The binder lay across a mostly nonpolar face of the target, a STAS domain-containing protein from Streptomyces. That face is built from helices, with loops along one edge that carry acidic residues. The binder is a 73-residue minibinder that covers it with two helices joined by a loop. All structures and all effects on binding described here were computed by a structure prediction model, and none were measured.

Target sequence: MTVSPADPGPVAEVHLTEHAAVVTLSGALDMDSAPLLHWAVEDARASGKQIVVDVAHLSFLDLPPLHELLAPLEDGRSVWIAGPLAAEPRRLLQATGTDRALRFFPHVRDALAAAAPG
Starting binder sequence: QRRPELDEEELKKVIKRVLFYWQQLLKYLSEAGDGSSIDEDDFIDFVKYYLDYYLKRKKKKKEDKEELEKLRR

Modelled complex:
Amino acid sequence: MTVSPADPGPVAEVHLTEHAAVVTLSGALDMDSAPLLHWAVEDARASGKQIVVDVAHLSFLDLPPLHELLAPLEDGRSVWIAGPLAAEPRRLLQATGTDRALRFFPHVRDALAAAAPG
Amino acid sequence: QRRPELDEEELKKVIKRVLFYWQQLLKYLSEAGDGSSIDEDDFIDFVKYYLDYYLKRKKKKKEDKEELEKLRR
């Protein structure tokens, strides 16, 4: 059995498509990983494209990284959340009321379709 | 009882963190206007929720560390 890296950390990566900047999250995002998310979100903001956050592999989300995800709202930009949320991140969004500030899609492909003109 | 591992300094840090982020989130969400005082009942309910969430996360991180150490030998 091959052993994976002993410490697979959280991931926040940006991929640009024609109409969207997709920020893909995985693992557990907490105070220690907030800077990683900060830079991913800033890269997505710099693209000028619709920001889509893929949460399908996100297992945990704390207040500091949640705050980073909402930063584009300061510019009047929308933040779209794609994919099923695990129970813990979903509960945090509900408890803080931030789910009302976000738009949700069942899958990234749905968000990409909505971002395309026409 | 759910918080036996938080000493006073850690509890203060958690409360300050919640207050800071709650105020920031209300700013994004209310928009409204003016400012906004935090509703005390809503804040207390969120603090209770967040403390439970924080303690569960702290316990989970400790368990993950212990499991990882077993794999490394």

In the starting design, Tyr21 on the binder's first helix packed on the target's Leu63, Pro64 and His67. Nearby, Trp22 and Leu25 reached Thr96, and Tyr28 packed on Leu70 and Leu73 and hydrogen-bonded to Glu74. On the second helix, Phe46 sat among Leu63, Leu92, Ala95 and Thr96 of the target, and Tyr49 packed on Arg91, Leu92 and Ala95. Further along, Tyr50 and Tyr53 met the Phe60-Asp62 loop, and Lys61 formed a salt bridge with Asp30. This design was the first current lead.

The p.Tyr21Leu variant was predicted to bind the target far worse, so the current lead was unchanged. Tyr21 had packed on the target's Leu63, Pro64 and His67, and with leucine the model could no longer place the side chain reliably. Leucine is nonpolar too, so the likely loss was the breadth of the aromatic ring.

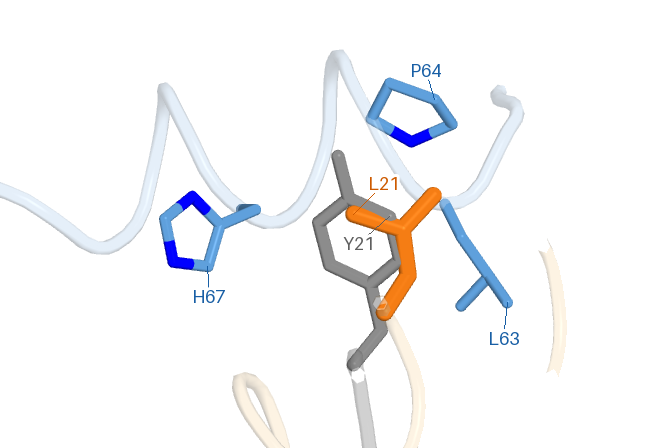
Close-up of p.Tyr21Leu, with the old side chain in gray, the new one in orange and the target's Leu63, Pro64 and His67 in blue. In every panel, a dashed line is a polar contact in that particular model; the text counts only contacts that most of the models share.

For p.Phe46Ile, on the second helix, the model expected binding to rise, and the mutation was carried forward. Phe46 had touched the target's Leu63, Leu92, Ala95 and Thr96, whereas Ile46 kept only Leu92. Tyr49 also lost its contacts with Arg91 and Leu92, while Arg17 gained Pro64, and Trp22 and Asp42 both gained Ala95. A smaller nonpolar side chain may have let the helices settle closer around Ala95, though the contact list alone does not prove it.

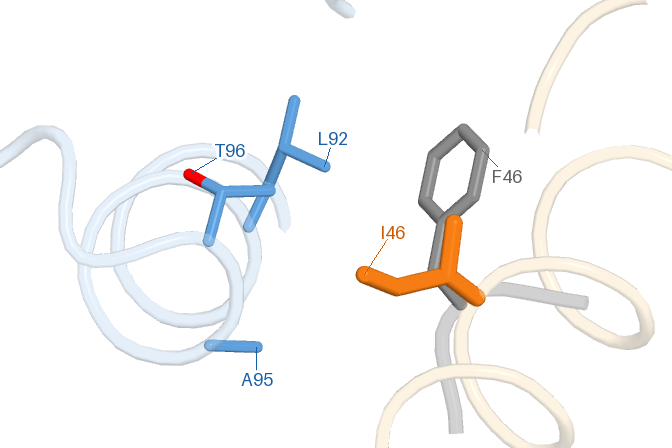
Close-up of p.Phe46Ile, with the old binder laid onto the new pose and the target's Leu92, Ala95 and Thr96 drawn.

Applied to this binder, p.Asp42Leu was predicted to be strongly detrimental to binding the target, and it was dropped. Asp42, near the start of the second helix, had packed on the target's Ala95, and Leu42 had no dependable placement. Leucine would ordinarily suit an alanine neighbor, so the contacts do not explain the size of the loss.

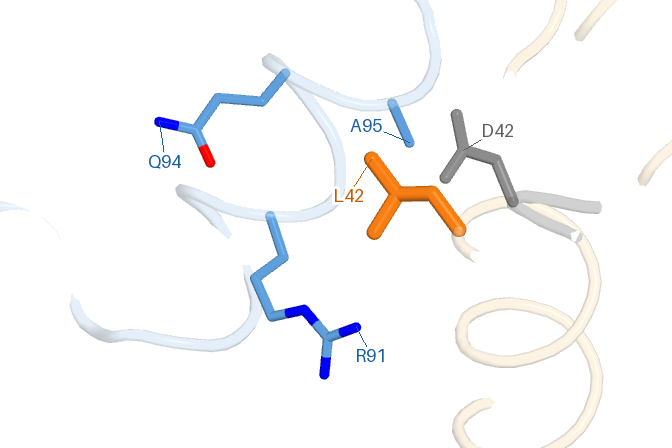
Close-up of p.Asp42Leu, with the target's Arg91, Gln94 and Ala95 drawn.

Should p.Arg57Gly be made, the model expected recognition of the target to deteriorate badly, and the current lead stood. Arg57, on the second helix, had come to form salt bridges with the target's Asp30 and Asp32. Glycine has no side chain to answer those two acids, which probably accounts for much of the loss. The model gave no trustworthy pose for the variant.

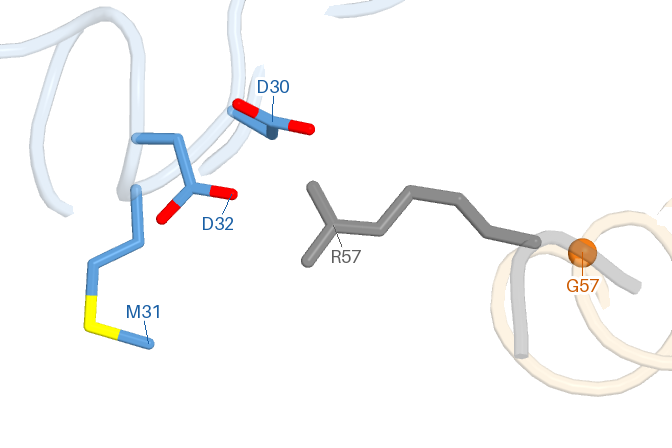
Close-up of p.Arg57Gly, with the target's Asp30, Met31 and Asp32 drawn.

The p.Tyr28Gly + p.Tyr54Met variant was predicted to bind the target far worse, and neither mutation was kept. Tyr28 had packed on the target's His67, Leu70 and Glu74, with hydrogen bonds to His67 and Glu74. Tyr54 had packed on Asp30, Met31, Phe60 and Asp62, and had hydrogen-bonded to Asp62 and to the backbone of Met31. Neither replacement was placed with confidence. Both remove a phenol that had made polar contacts, but the pair cannot show which loss mattered more.

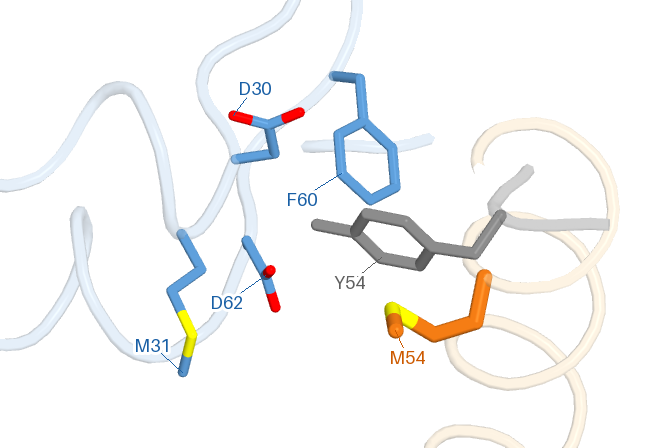
Close-up of p.Tyr54Met, with the target's Asp30, Met31, Phe60 and Asp62 drawn.

For p.Tyr21Gly + p.Arg57His, the model expected binding to fall sharply, and the current lead remained in place. The first mutation stripped away the ring that packed on the target's Leu63, Pro64 and His67. The second replaced the arginine paired with Asp30 and Asp32 by histidine, which is shorter and mostly uncharged at neutral pH. Both changes plausibly hurt, but no reliable pose was available to divide the blame.

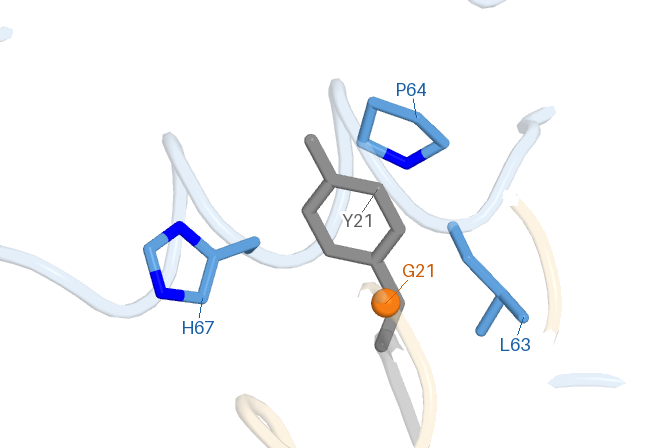
Close-up of p.Tyr21Gly, with the target's Leu63, Pro64 and His67 drawn.

Applied to this binder, p.Arg17Gln + p.Arg57Thr was predicted to be severely detrimental to binding the target, and it was set aside. Arg17, on the first helix, had packed on the target's Met31, Asp62 and Pro64 and formed a salt bridge with Asp62, while Arg57 had paired with Asp30 and Asp32. Glutamine and threonine are both uncharged, so the variant gave up two positive charges facing an acidic edge. That fits the predicted loss, although the share of each position is unknown and neither new side chain was confidently placed.

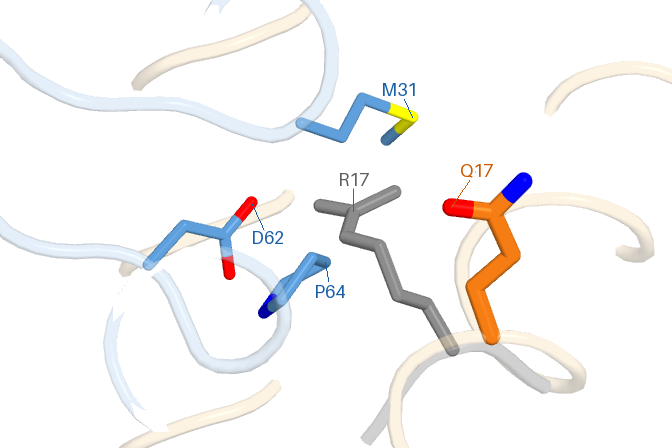
Close-up of p.Arg17Gln, with the target's Met31, Asp62 and Pro64 drawn.

Should p.Tyr21Lys + p.Tyr54Arg be made, recognition of the target was expected to deteriorate greatly, so the lead did not change. Tyr21 had covered the target's Leu63, Pro64 and His67, and Tyr54 had bound the Asp30-Met31 and Phe60-Asp62 loops. Positive charge might have seemed suited to the acids near Tyr54, yet the model found no dependable pose. Losing two aromatic rings is a reasonable explanation, but the effects cannot be separated.

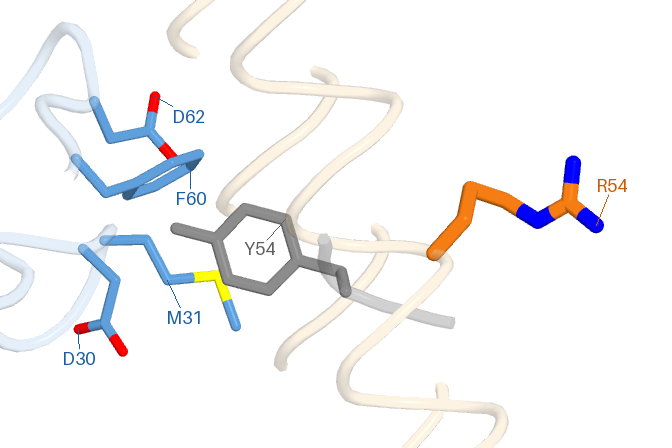
Close-up of p.Tyr54Arg, with the variant laid onto the earlier design's pose and the target's Asp30, Met31, Phe60 and Asp62 drawn.

The p.Tyr28Lys + p.Ala32Leu variant was predicted to bind the target better, and both mutations joined the current lead. Tyr28 had packed on the target's His67, Leu70 and Glu74 and hydrogen-bonded to His67 and Glu74. Lys28 kept Glu74 alone, now through a salt bridge as well as packing. Ala32, one helical turn further on, had made no steady contact, whereas Leu32 packed on Leu73. Opposite charge at one site and added nonpolar bulk at the other both make sense, but the gain belongs to the pair.

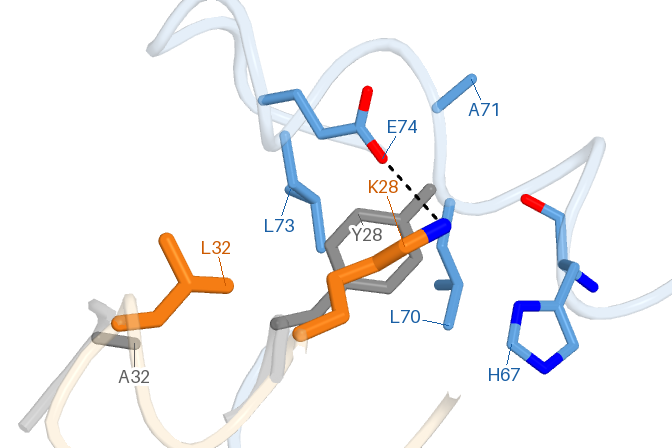
Close-up of p.Tyr28Lys + p.Ala32Leu, with the target's His67, Leu70, Ala71, Leu73 and Glu74 drawn.

For p.Tyr50Met + p.Tyr54Ile, the model expected binding to fall steeply, and the lead was retained. Tyr50 had packed on the target's Phe60, Leu61, Asp62 and Leu63 and hydrogen-bonded to the backbone of Leu61. Met50 kept most of the packing but lost Leu61 entirely, and Ile54 held no steady contact. Leu25 gained Leu66 and Thr98, which evidently did not compensate. The likeliest cause is the loss of tyrosine's polar contacts with the loops, shared between the two positions.

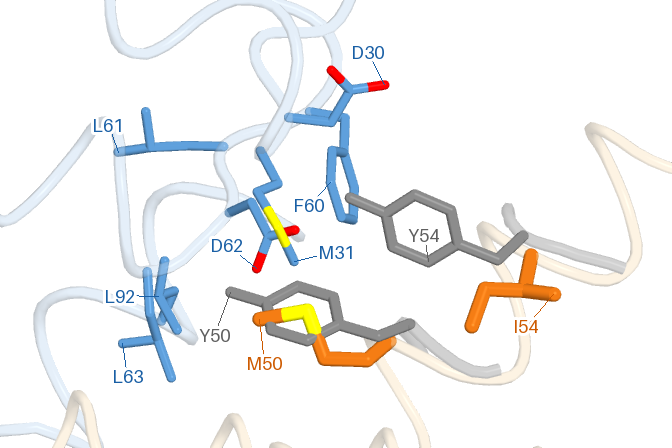
Close-up of p.Tyr50Met + p.Tyr54Ile, with the target's Asp30, Met31, Phe60, Leu61, Asp62, Leu63 and Leu92 drawn.

Applied to this binder, p.Val18His was predicted to be highly detrimental to binding the target, and valine was kept. Val18, on the first helix, had packed on the target's Leu63. His18 still touched Leu63 and added packing and a hydrogen bond to Asp62, while Asp45 gained a salt bridge with Arg91 and Tyr50 lost Leu63. On paper this was a net gain in contacts, so they do not explain the result. A bulkier, more polar side chain may simply have fitted poorly there.

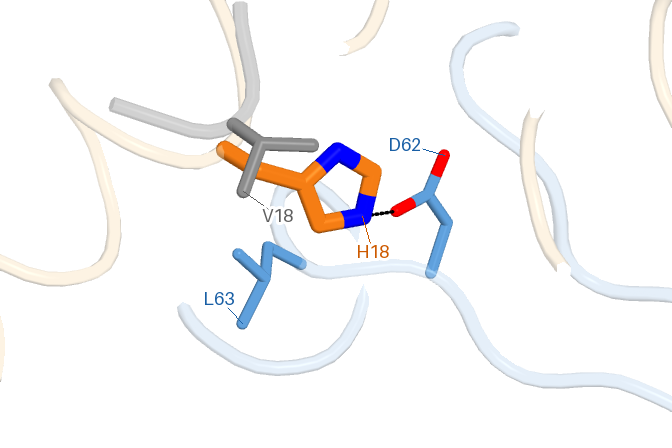
Close-up of p.Val18His, with the target's Asp62 and Leu63 drawn.

Should p.Tyr53Arg + p.Tyr54Asn be made, the model expected recognition of the target to deteriorate profoundly, and neither mutation was adopted. Tyr53 had packed on the target's Ala28, Asp30 and Phe60 and hydrogen-bonded to Asp30. Its neighbor Tyr54 had held Asp30, Met31 and Asp62. Neither replacement could be placed reliably. The variant removed two adjacent aromatic rings from the loop edge, a probable cause that cannot be assigned to one residue.

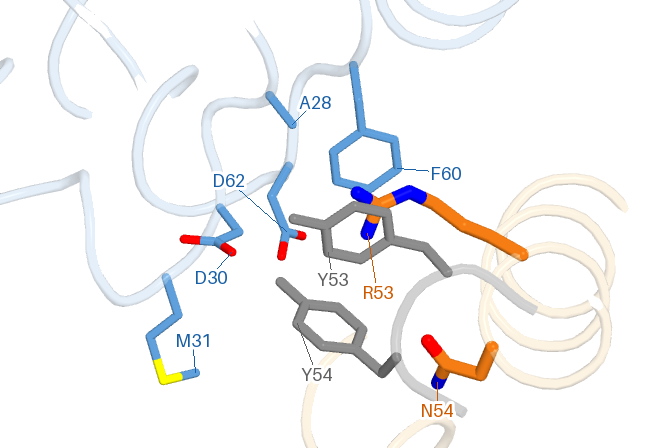
Close-up of p.Tyr53Arg + p.Tyr54Asn, with the target's Ala28, Asp30, Met31, Phe60 and Asp62 drawn.

The p.Tyr49Asp variant was predicted to bind the target better, and it became the current lead. Tyr49, on the second helix, had packed on the target's Phe60 and Glu88. Asp49 formed a salt bridge with Arg91 but also sat close to Glu88, a like charge that should count against it. Ile46 gained packing on Arg91, and Tyr50 gained a hydrogen bond to the backbone of Leu63. The attraction to Arg91 presumably outweighed the repulsion from Glu88.

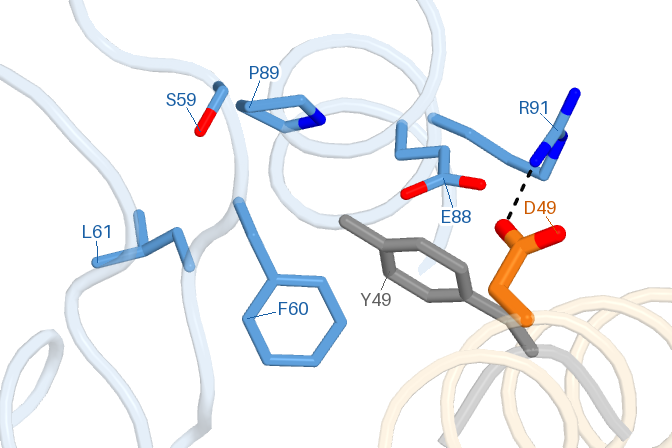
Close-up of p.Tyr49Asp, with the target's Ser59, Phe60, Leu61, Glu88, Pro89 and Arg91 drawn.

For p.Glu67Ala, near the far end of the second helix, the model expected binding to hold, and the lead was left as it was. Neither Glu67 nor Ala67 made a steady contact with the target. A position this detached from the interface would be expected to have little influence on it.

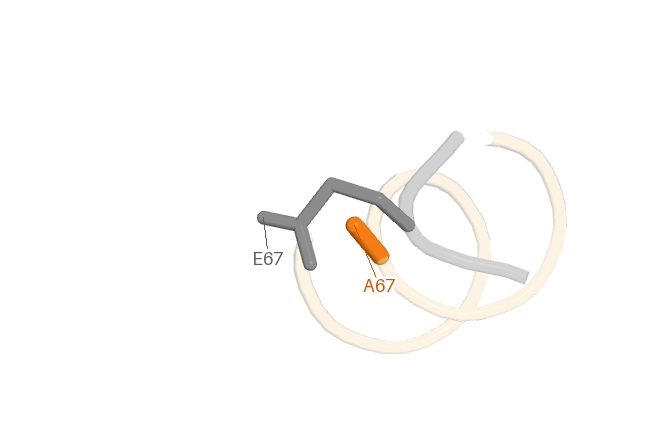
Close-up of p.Glu67Ala, where no target residue is close enough to be drawn.

Applied to this binder, p.Phe20Glu + p.Tyr54Ser was predicted to be very detrimental to binding the target, and it was not carried forward. Phe20 had no steady target contact before or after its change to glutamate. Ser54 lost every contact Tyr54 had made with the target's Asp30, Met31, Phe60 and Asp62. Serine is too small to replace that ring, but a charge in place of Phe20 could also have disturbed the binder itself, so the cause remains shared.

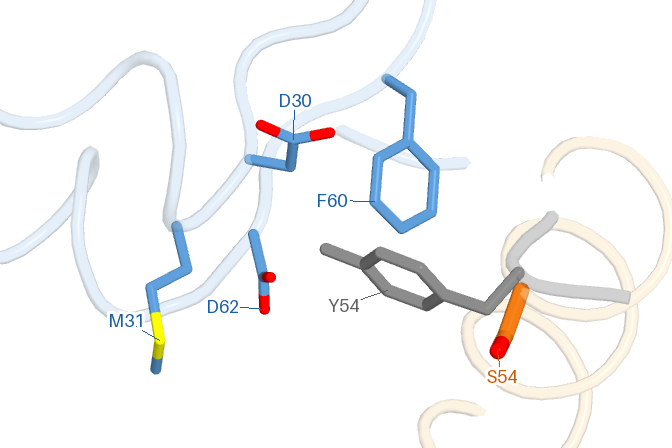
Close-up of p.Tyr54Ser, with the target's Asp30, Met31, Phe60 and Asp62 drawn.

Should p.Val14Ile + p.Lys61Gln be made, recognition of the target was expected to continue essentially unaltered, and the lead stayed put. Val14 lies early in the first helix and Lys61 late in the second. Lys61 had paired with Asp30 in the starting design but no longer made a steady contact in the current lead, and neither replacement made one either. With no contact to lose, a neutral prediction is unsurprising.

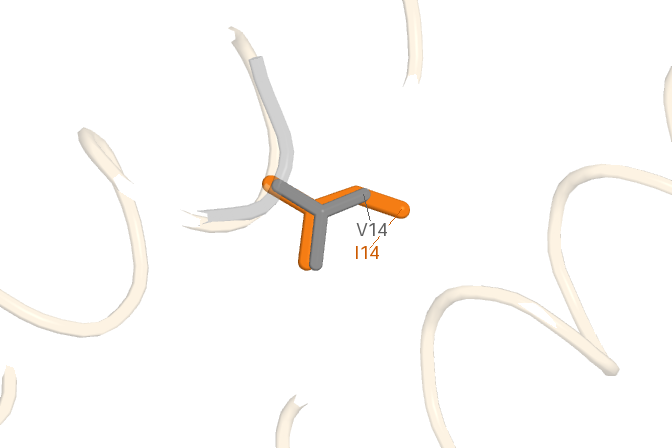
Close-up of p.Val14Ile, where no target residue is close enough to be drawn.

The p.Tyr54His variant was predicted to bind the target worse, a plain loss, and tyrosine was kept. This was the one test of position 54 on its own. His54 lost the packing on the target's Asp30, Met31, Phe60 and Asp62 along with both hydrogen bonds, and Tyr50 lost its contacts with Leu61. Histidine keeps an aromatic ring but is smaller and lacks the phenol, so aromaticity alone was apparently not enough.

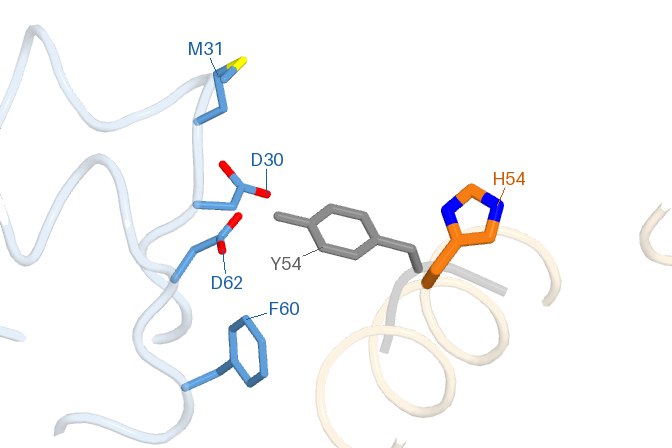
Close-up of p.Tyr54His, with the target's Asp30, Met31, Phe60 and Asp62 drawn.

For p.Trp22Phe, the model expected binding to fall heavily, and tryptophan remained in the lead. Trp22, on the first helix, had packed on the target's Ala95 and Thr96. Phe22 kept Thr96 and picked up Leu63 but lost Ala95, and the backbone of Tyr21 lost its hydrogen bond to His67. The smaller ring probably filled this site less well, despite its similar chemistry.

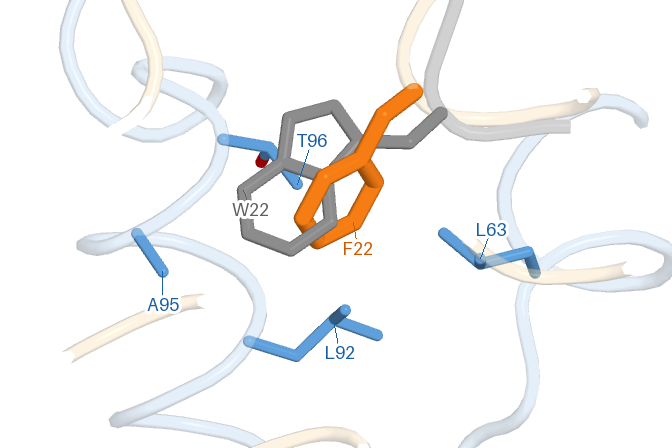
Close-up of p.Trp22Phe, with the target's Leu63, Leu92, Ala95 and Thr96 drawn.

Applied to this binder, p.Leu26Gln was predicted to be neutral for binding the target, so the lead was not replaced. Leu26 had made only marginal contact with the target's Thr96, while Gln26 hydrogen-bonded to that residue's backbone. Elsewhere, Asp34 exchanged its salt bridge with Arg100 for a backbone hydrogen bond, and Ser36 lost its hydrogen bond to Arg100. These gains and losses may roughly have cancelled.

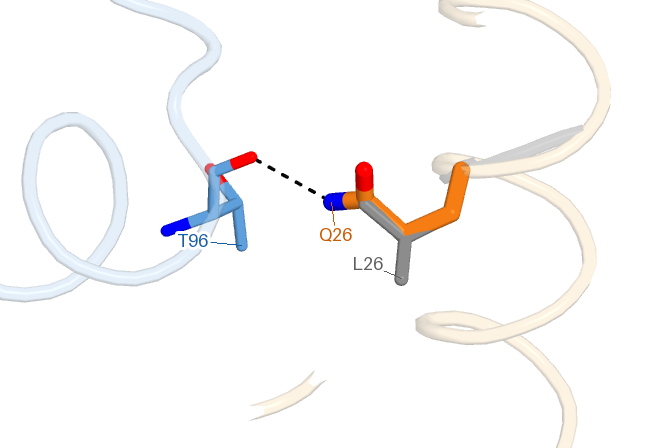
Close-up of p.Leu26Gln, with the target's Thr96 drawn.

The best design overall was therefore the starting binder with p.Phe46Ile + p.Tyr28Lys + p.Ala32Leu + p.Tyr49Asp, and it was predicted to bind far better than the start.

Final binder sequence: QRRPELDEEELKKVIKRVLFYWQQLLKKLSELGDGSSIDEDDFIDIVKDYLDYYLKRKKKKKEDKEELEKLRR

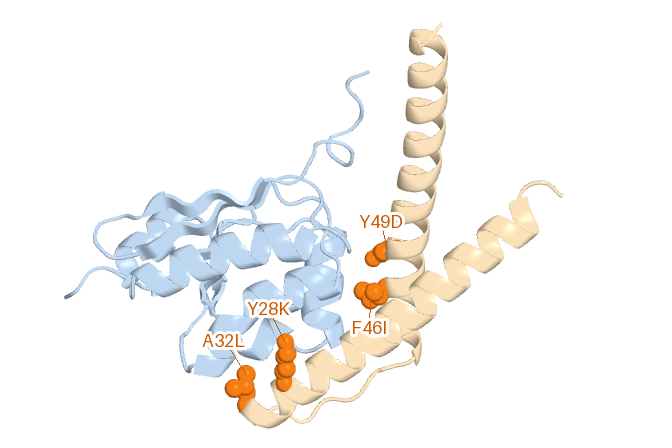
The whole final complex, with the target in pale blue, the binder in pale orange and the side chains that differ from the start as orange spheres.

The predictions favored a binder that matches this target's two kinds of surface. Over the nonpolar helices, they favored keeping the aromatic rings of Tyr21 and Trp22 against Leu63, Pro64, His67, Ala95 and Thr96, since leucine at 21 and phenylalanine at 22 each cost a great deal alone. They also favored a small nonpolar residue at 18, where histidine failed, and isoleucine rather than phenylalanine at 46.

Along the acidic loops, they favored tyrosine at 54, where histidine alone was worse and every other replacement failed in company with a second mutation. Tyr50 and Tyr53 look important too, but they were tested only alongside changes at 54. Arginine at 57, facing Asp30 and Asp32, is better supported, because glycine alone was costly. Arg17, opposite Asp62, is a plausible partner that was never isolated.

Charge also helped where it met its opposite. Asp49 beside Arg91 was favored by itself, even with Glu88 close by, while Lys28 beside Glu74 was favored only together with Leu32 against Leu73. Asp42 is best left alone, though the reason is unclear. Positions 14, 26, 61 and 67 tolerated the changes tried, which makes them reasonable places to adjust other properties. The main things to avoid are shrinking the aromatic residues at 21, 22 and 54 and removing the positive charge at 57.